The target is the small ribosomal subunit protein uS7c from Thalassiosira pseudonana.

Target sequence: MSRRNISKKRFPKADPTYNSYLVSLLVTRILKSGKKNLAQNIVNSAFDIIKSKTNEDPLVIFEKAIRNASPVVEVKARRIGGSTYQVPIEVSSFRATNLALRWIIQYSRQRVGRTMSIKLASEIIDTANDIGNTIKKKEETHKMADANKAFAHFRY

Starting minibinder sequence: SKKEELKKIFEAQLKVYEEKAKEDPYFRKAYRLLKKKLKEFDKMSLDEQMKLVIQASNALVQLFQEPNEEIVEKLEKALE

Computed backbone of the complex, before any changes:
Amino acid sequence: MSRRNISKKRFPKADPTYNSYLVSLLVTRILKSGKKNLAQNIVNSAFDIIKSKTNEDPLVIFEKAIRNASPVVEVKARRIGGSTYQVPIEVSSFRATNLALRWIIQYSRQRVGRTMSIKLASEIIDTANDIGNTIKKKEETHKMADANKAFAHFRY
Amino acid sequence: SKKEELKKIFEAQLKVYEEKAKEDPYFRKAYRLLKKKLKEFDKMSLDEQMKLVIQASNALVQLFQEPNEEIVEKLEKALE
């Protein structure tokens, strides 16, 4: 019985180049149209740039970036008695990874740069160093949850 | 007491608004509206204090998603 049958959530296969499910998730999400070959080339080029700039294993840098960008808490809107409350909830590791990937891709696209590979590499390096717009977004998410901690008892 | 806890929460909310107000005019307008309510906070009933905290909370999330004048106008109407 495979692990895929135990959970409602889908886990993608490991990326063939780096044998990493995190890299596979990045490739899947970087292009809207599902052009996997183009997305793979963009990610591979970004990792080459990371290696060139840091002289470290790009997979290790990327994994650190995801860890740094992964939120532990967020707010969720919940309707109780006709009022809407912003309730702080813990973030699952699956959702935290997806948020981190979304933000890395989003803020990569907003950077100045000649190619998506350059922009993505720069954002990943910054995020691994705990700086940049992706980290700012994670910090804002935590600040929103902290500002609403009075509503924590409504999470269930 | 619950009133003391709510005041601490409201002050924490105001601090977040104040930090963003340095960068964003819509956060600044919302901060000004809510800061006026801080002077009245101790005189409010528990229900009024809770409603204010809820309103500040919901506006904060909306402004972080997309700062705009409509959100500030909705907050202003909800406060008075």

All structures and effects on binding described here are computed predictions that have not been checked by experiment.

## Positions 12, 16 and 53

Q: What does A12L+V16I+V53T do, with two mutations in the binder's first helix and one in its third?

A: It outperforms the starting design in silico and becomes the best design so far. Leu12 rests against the target's Ala147, where Ala12 had no lasting contact, and Ile16 packs against target Lys143, which Val16 only grazed. Thr53 loosens the contact that Val53 made with target Phe151. The added packing along helix 1 may explain the gain, but no single mutation can be credited.

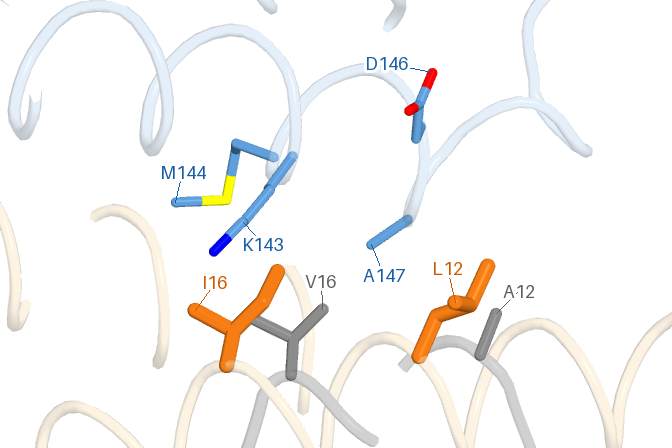
V16I and A12L near target Lys143, Met144, Asp146 and Ala147, with old side chains gray, new ones orange and target residues blue. The close-ups each come from a single predicted structure, whose polar contacts are dashed; the description keeps to bonds found in a majority of the models.

## Alanine at 61

Q: What happens when V61A shrinks a side chain in helix 3?

A: The mutation is predicted to be tolerated, with no clear gain, so valine stays. Val61 touches the target's Gln86 and Met144, while alanine reaches only Gln86. Contact with Met144 from this position appears dispensable.

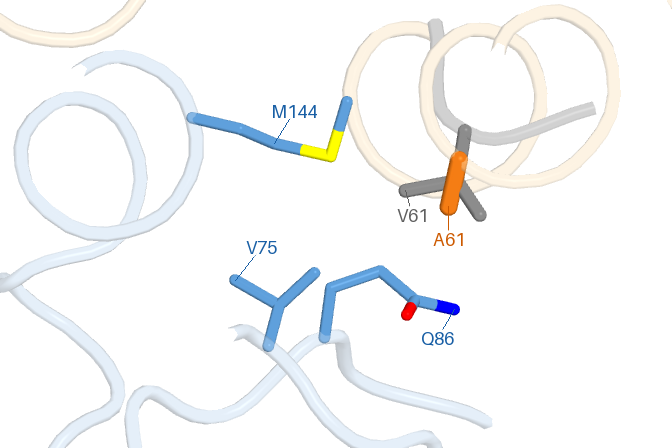
V61A beside target Val75, Gln86 and Met144.

## Positions 50, 53 and 60

Q: How does helix 3 respond to M50V+T53K+L60M?

A: This variant underperforms the best design so far in silico. Lys53 hydrogen-bonds to the target's Asn148 and Ala147 backbone and lies against Phe151. However, Val50 loses methionine's contact with target Phe151, Met60 only skims target Met144 where leucine packed, and binder Leu12 and Gln13 let go of Ala147. The new bonds seem not to repay these losses.

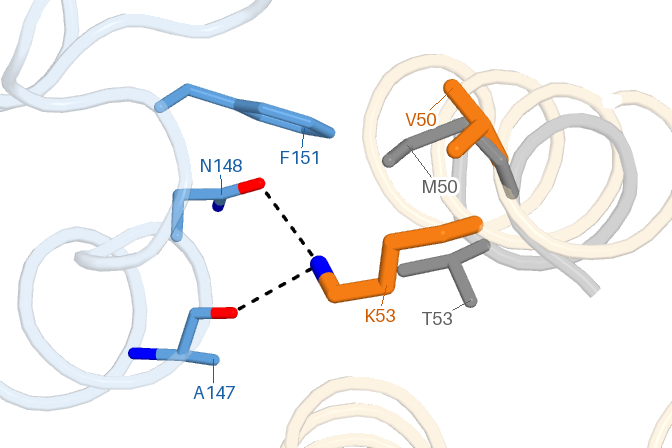
T53K and M50V with target Ala147, Asn148 and Phe151.

## Tyrosine at 61

Q: What if V61Y puts an aromatic ring in helix 3?

A: It is predicted to be damaging. Tyrosine keeps valine's contacts with target Gln86 and Met144 and adds Val75, but binder Ile9 and Gln13 lose their hold on target Ala147. Since alanine is tolerated here, the likely problem is bulk that shifts how the binder sits.

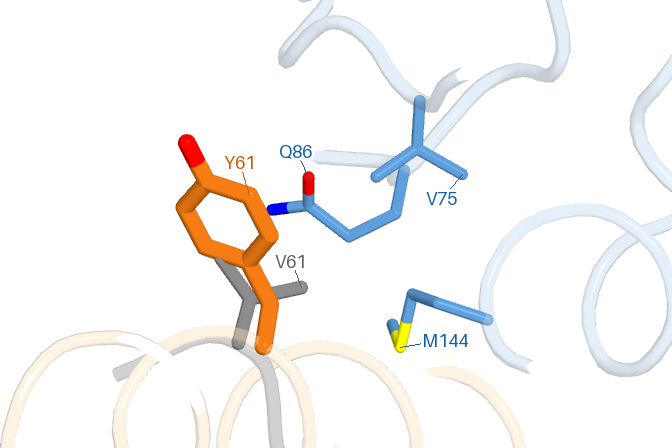
V61Y among target Val75, Gln86 and Met144.

## Histidine at 58

Q: How does N58H, an exchange of polar residues in helix 3, fare?

A: It underperforms in silico by a wide margin. Asn58 hydrogen-bonds to the backbone of Thr84 and to Gln86 on a target strand. With histidine, the binder cannot be placed reliably, so its new contacts are unknown. The ring may be unable to reproduce the small amide's bonding geometry.

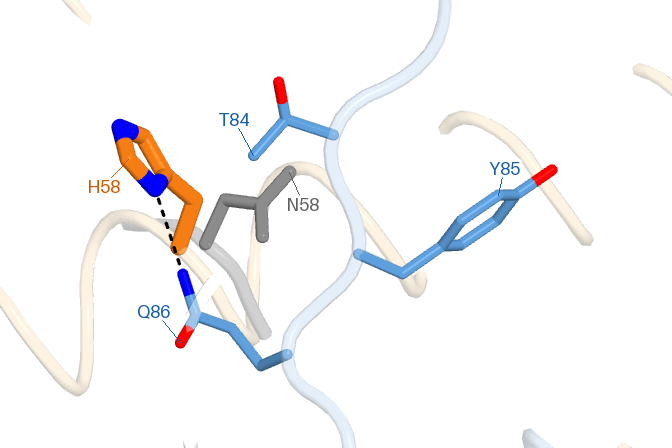
N58H next to target Thr84, Tyr85 and Gln86.

## Positions 12, 60 and 61

Q: What follows from L12S+L60F+V61F, which shortens a helix 1 side chain and adds two rings to helix 3?

A: The combination is predicted to be severely damaging. Originally, Leu12 meets target Ala147, Leu60 meets Met144, and Val61 meets Gln86 and Met144. The variant yields no trustworthy arrangement of the complex. Crowding by adjacent phenylalanines would agree with V61Y, though losing Leu12 could also matter.

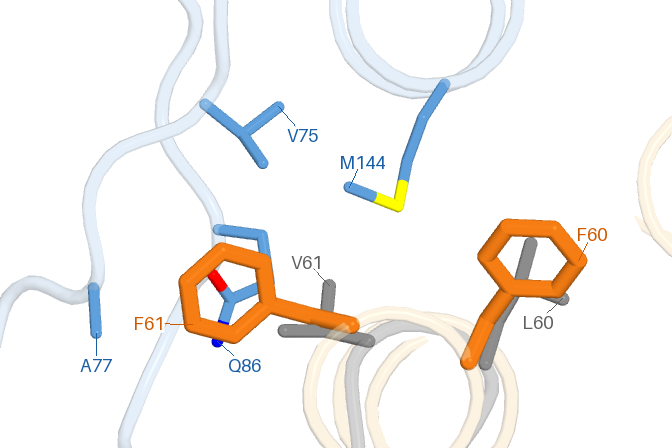
V61F and L60F with target Val75, Ala77, Gln86 and Met144.

## Asparagine at 20

Q: What is the effect of removing a positive charge from helix 1 with K20N?

A: The variant underperforms in silico. Lys20 forms a salt bridge with the target's Glu140, which the short, neutral asparagine hardly reaches. Either the lost charge or the lost length could be responsible.

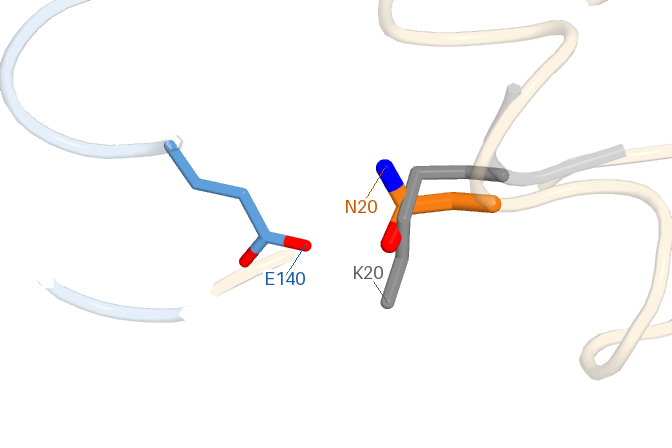
K20N opposite target Glu140.

## Aspartate at 58

Q: N58D keeps the shape of this helix 3 residue and makes it acidic. How does it compare?

A: Heavy damage is predicted, and the binder has no dependable modelled position. Asparagine can donate hydrogen bonds as well as accept them, whereas charged aspartate only accepts. Together with the histidine result, this suggests that bonding to target Thr84 and Gln86 needs a precisely placed donor.

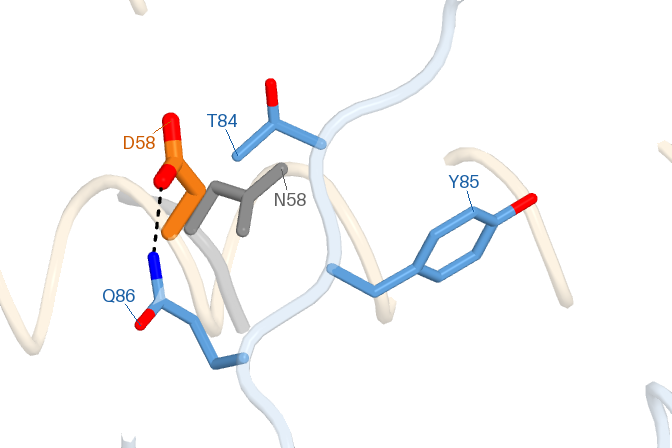
N58D alongside target Thr84, Tyr85 and Gln86.

## Glutamine at 20

Q: What does a longer amide do in helix 1, as in K20Q?

A: It is also predicted to be damaging, so Lys20 stays. The salt bridge to target Glu140 gives way to a glancing contact. Neutral amides of both lengths fall short, which points to the positive charge as the useful feature.

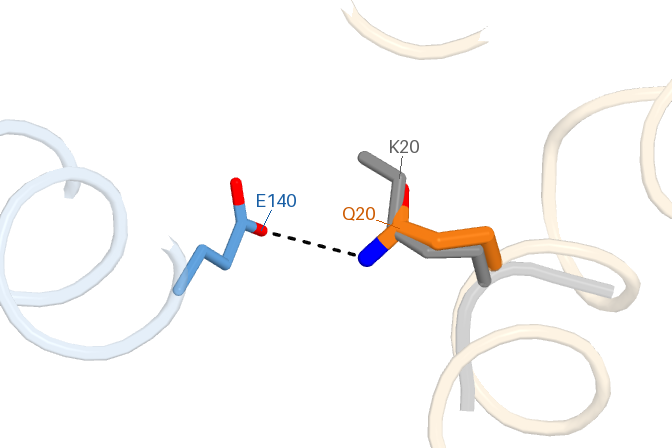
K20Q near target Glu140.

## Isoleucine at 50

Q: What comes of M50I, which puts a branched side chain in place of a flexible one in helix 3?

A: In silico, it underperforms the best design so far. Isoleucine keeps methionine's contact with target Phe151 and adds Phe154, and binder Leu6 gains both rings. Meanwhile, binder Leu12 and Gln13 lose target Ala147. Branching near the backbone may alter the fit of the helices, so that a local gain costs contacts elsewhere.

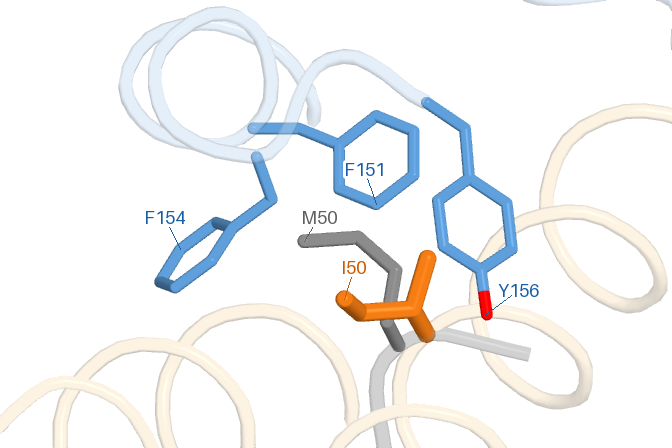
M50I with target Phe151, Phe154 and Tyr156.

## Glutamine at 54

Q: And if I54Q makes a hydrophobic position in helix 3 polar?

A: The mutation is predicted to be advantageous and is carried forward. Ile54 lay against the target's Tyr85 and Phe151. Gln54 keeps the Tyr85 contact and hydrogen-bonds to the backbone of target Thr84, against which binder Asn58 now also packs. Glutamine probably suits this spot because its methylene groups can cover a ring while its amide satisfies exposed strand backbone.

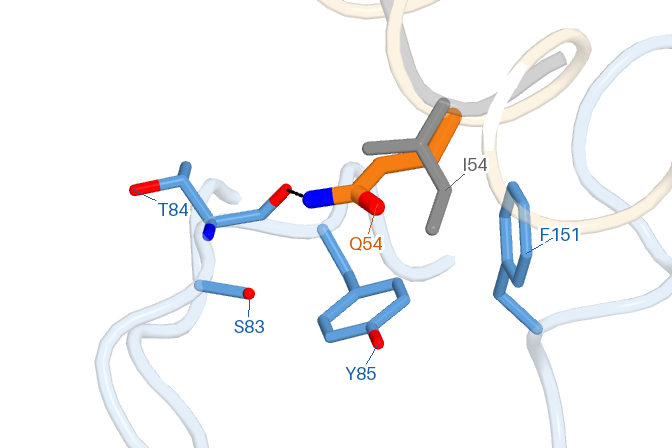
I54Q beside target Ser83, Thr84, Tyr85 and Phe151.

## Glutamate at 12

Q: With Gln54 in place, how does L12E in helix 1 perform?

A: It underperforms in silico, and leucine is retained. Glu12 makes a salt bridge with target Lys149 but gives up leucine's packing against Ala147, while binder Ile9 trades target Ala147 for Ala150. An exposed ion pair competes with water and may be worth less than the nonpolar contact it replaces.

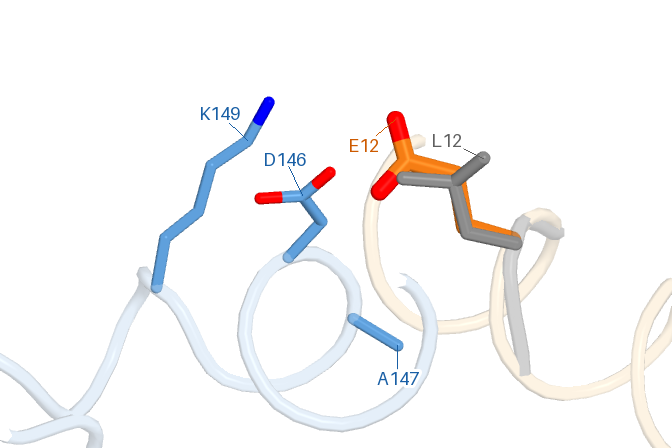
L12E near target Asp146, Ala147 and Lys149.

## Positions 54, 57 and 58

Q: What results from Q54I+S57N+N58Q, which restores isoleucine and lengthens two polar residues in helix 3?

A: The variant is predicted to be strongly damaging. It alters the residues that hydrogen-bond to the target's Thr84 (Gln54 and Asn58), Asn148 (Ser57) and Gln86 (Asn58), and no reliable bound structure emerges. This network probably depends on side-chain length, although the mutations' effects cannot be separated.

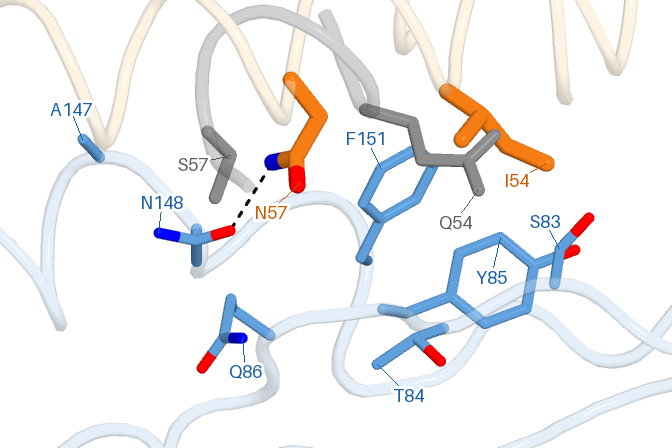
Q54I and S57N with target Thr84, Tyr85, Gln86, Asn148 and Phe151.

## Phenylalanine at 13

Q: What happens when Q13F replaces an amide in helix 1 with a ring?

A: It outperforms the best design so far in silico and takes its place. Gln13 hydrogen-bonded to the backbone of target Ala147, whereas Phe13 lies across Ala147 and Asn148. Binder Lys2 and Glu5 now reach target Phe154, and Leu6 reaches Phe151, though binder Ile9 and Asn58 shed some packing. The ring's broad surface appears to be worth more than the hydrogen bond.

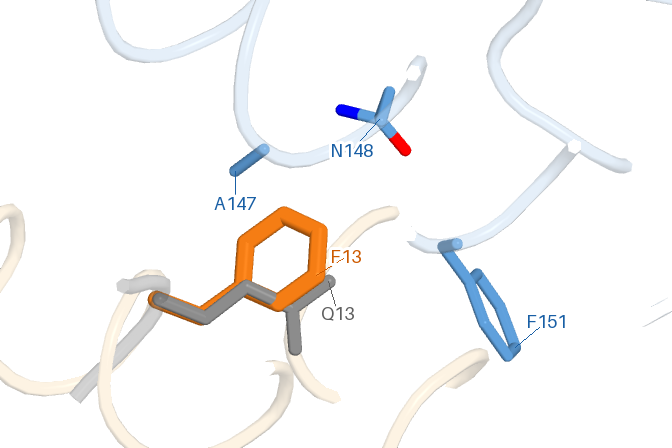
Q13F next to target Ala147, Asn148 and Phe151.

## Methionine at 35

Q: What does K35M in helix 2 do to the design carrying Phe13?

A: It is predicted to be tolerated without benefit and is not kept. Neither side chain makes lasting contact with the target. A salt bridge appears between binder Glu23 and target Lys136, with no evident effect on the outcome.

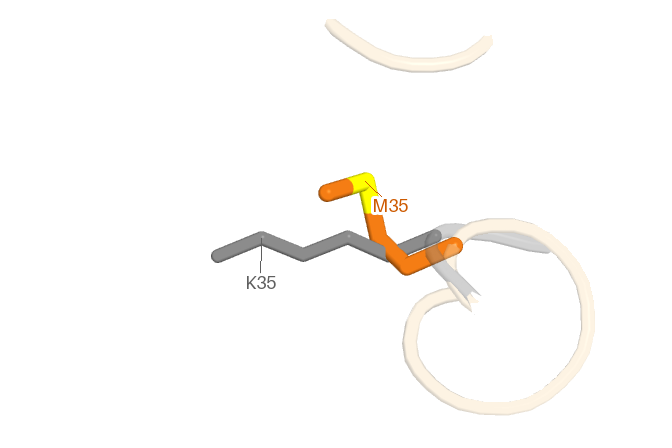
K35M, with no target residue close enough to be drawn.

## Glutamine at 80

Q: How about E80Q, in the loop that ends the binder?

A: The variant is about level in silico, so Glu80 remains. Neither residue engages the target steadily. Binder Glu23 again pairs with target Lys136 without a gain, suggesting that this bridge contributes little.

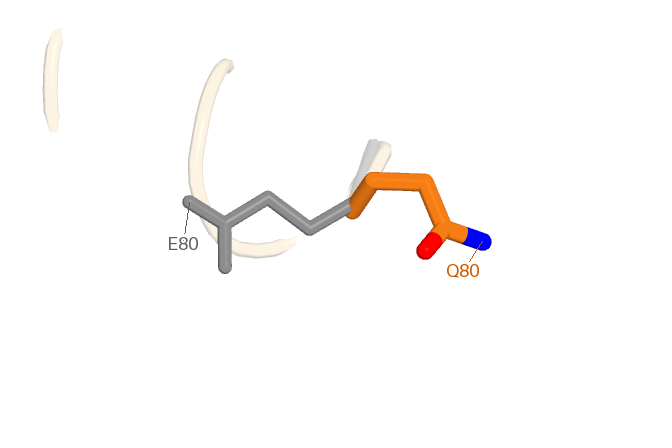
E80Q, with no target residue within drawing range.

## Glutamate at 65

Q: What does adding a negative charge to helix 3 with Q65E bring?

A: The change is predicted to be neutral and is not adopted. Neither glutamine nor glutamate has a steady partner on the target, which probably explains the indifference.

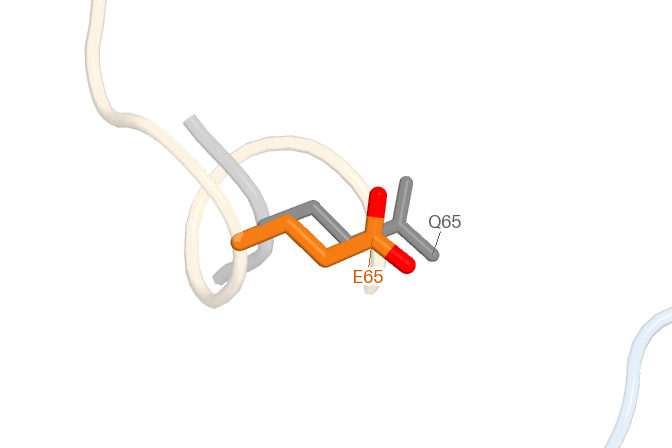
Q65E, with no target residue near enough to show.

## What the predictions favor

The best design overall carries A12L+Q13F+V16I+V53T+I54Q. It far outperforms the starting design in silico, and its interface is predicted with confidence.

Final sequence: SKKEELKKIFELFLKIYEEKAKEDPYFRKAYRLLKKKLKEFDKMSLDEQMKLTQQASNALVQLFQEPNEEIVEKLEKALE

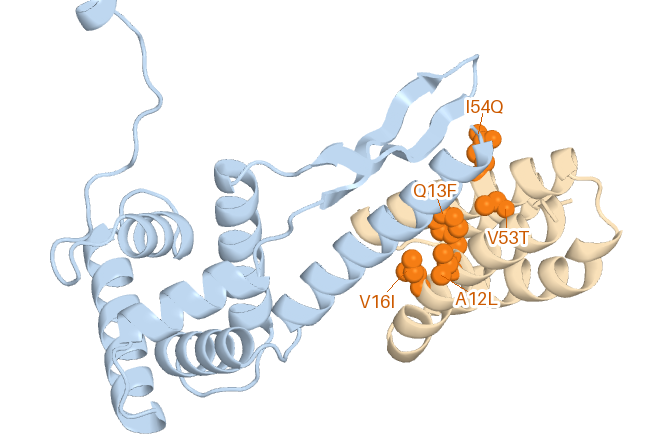
The final complex, with the target pale blue, the binder pale orange and side chains that differ from the start as orange spheres.

The predictions favor a binder that covers the target's helical surface with nonpolar side chains from helices 1 and 3. Leu12, Phe13 and Ile16 cover target Lys143, Ala147 and Asn148. Leu6, Ile9 and the flexible Met50 gather around target Phe151 and Phe154, while Leu60, Val61 and Phe64 meet target Met144. Position 61 does best with a small residue such as valine or alanine.

The favored polar contacts are specific. On the binder, Gln54 and Asn58 offer amides to the target strand at Thr84 and Gln86, Ser57 bonds to target Asn148, and Lys20 supplies a positive charge for target Glu140. Asn58 looks the least forgiving, since both single replacements bring large predicted losses.

The predictions argue against replacing that asparagine, neutralizing position 20, or placing an acid at 12, a β-branched residue at 50 or an aromatic ring at 61. The changes tried at binder positions 35, 65 and 80 make little difference. A new contact is best judged together with what it displaces, particularly the packing over the target's Ala147.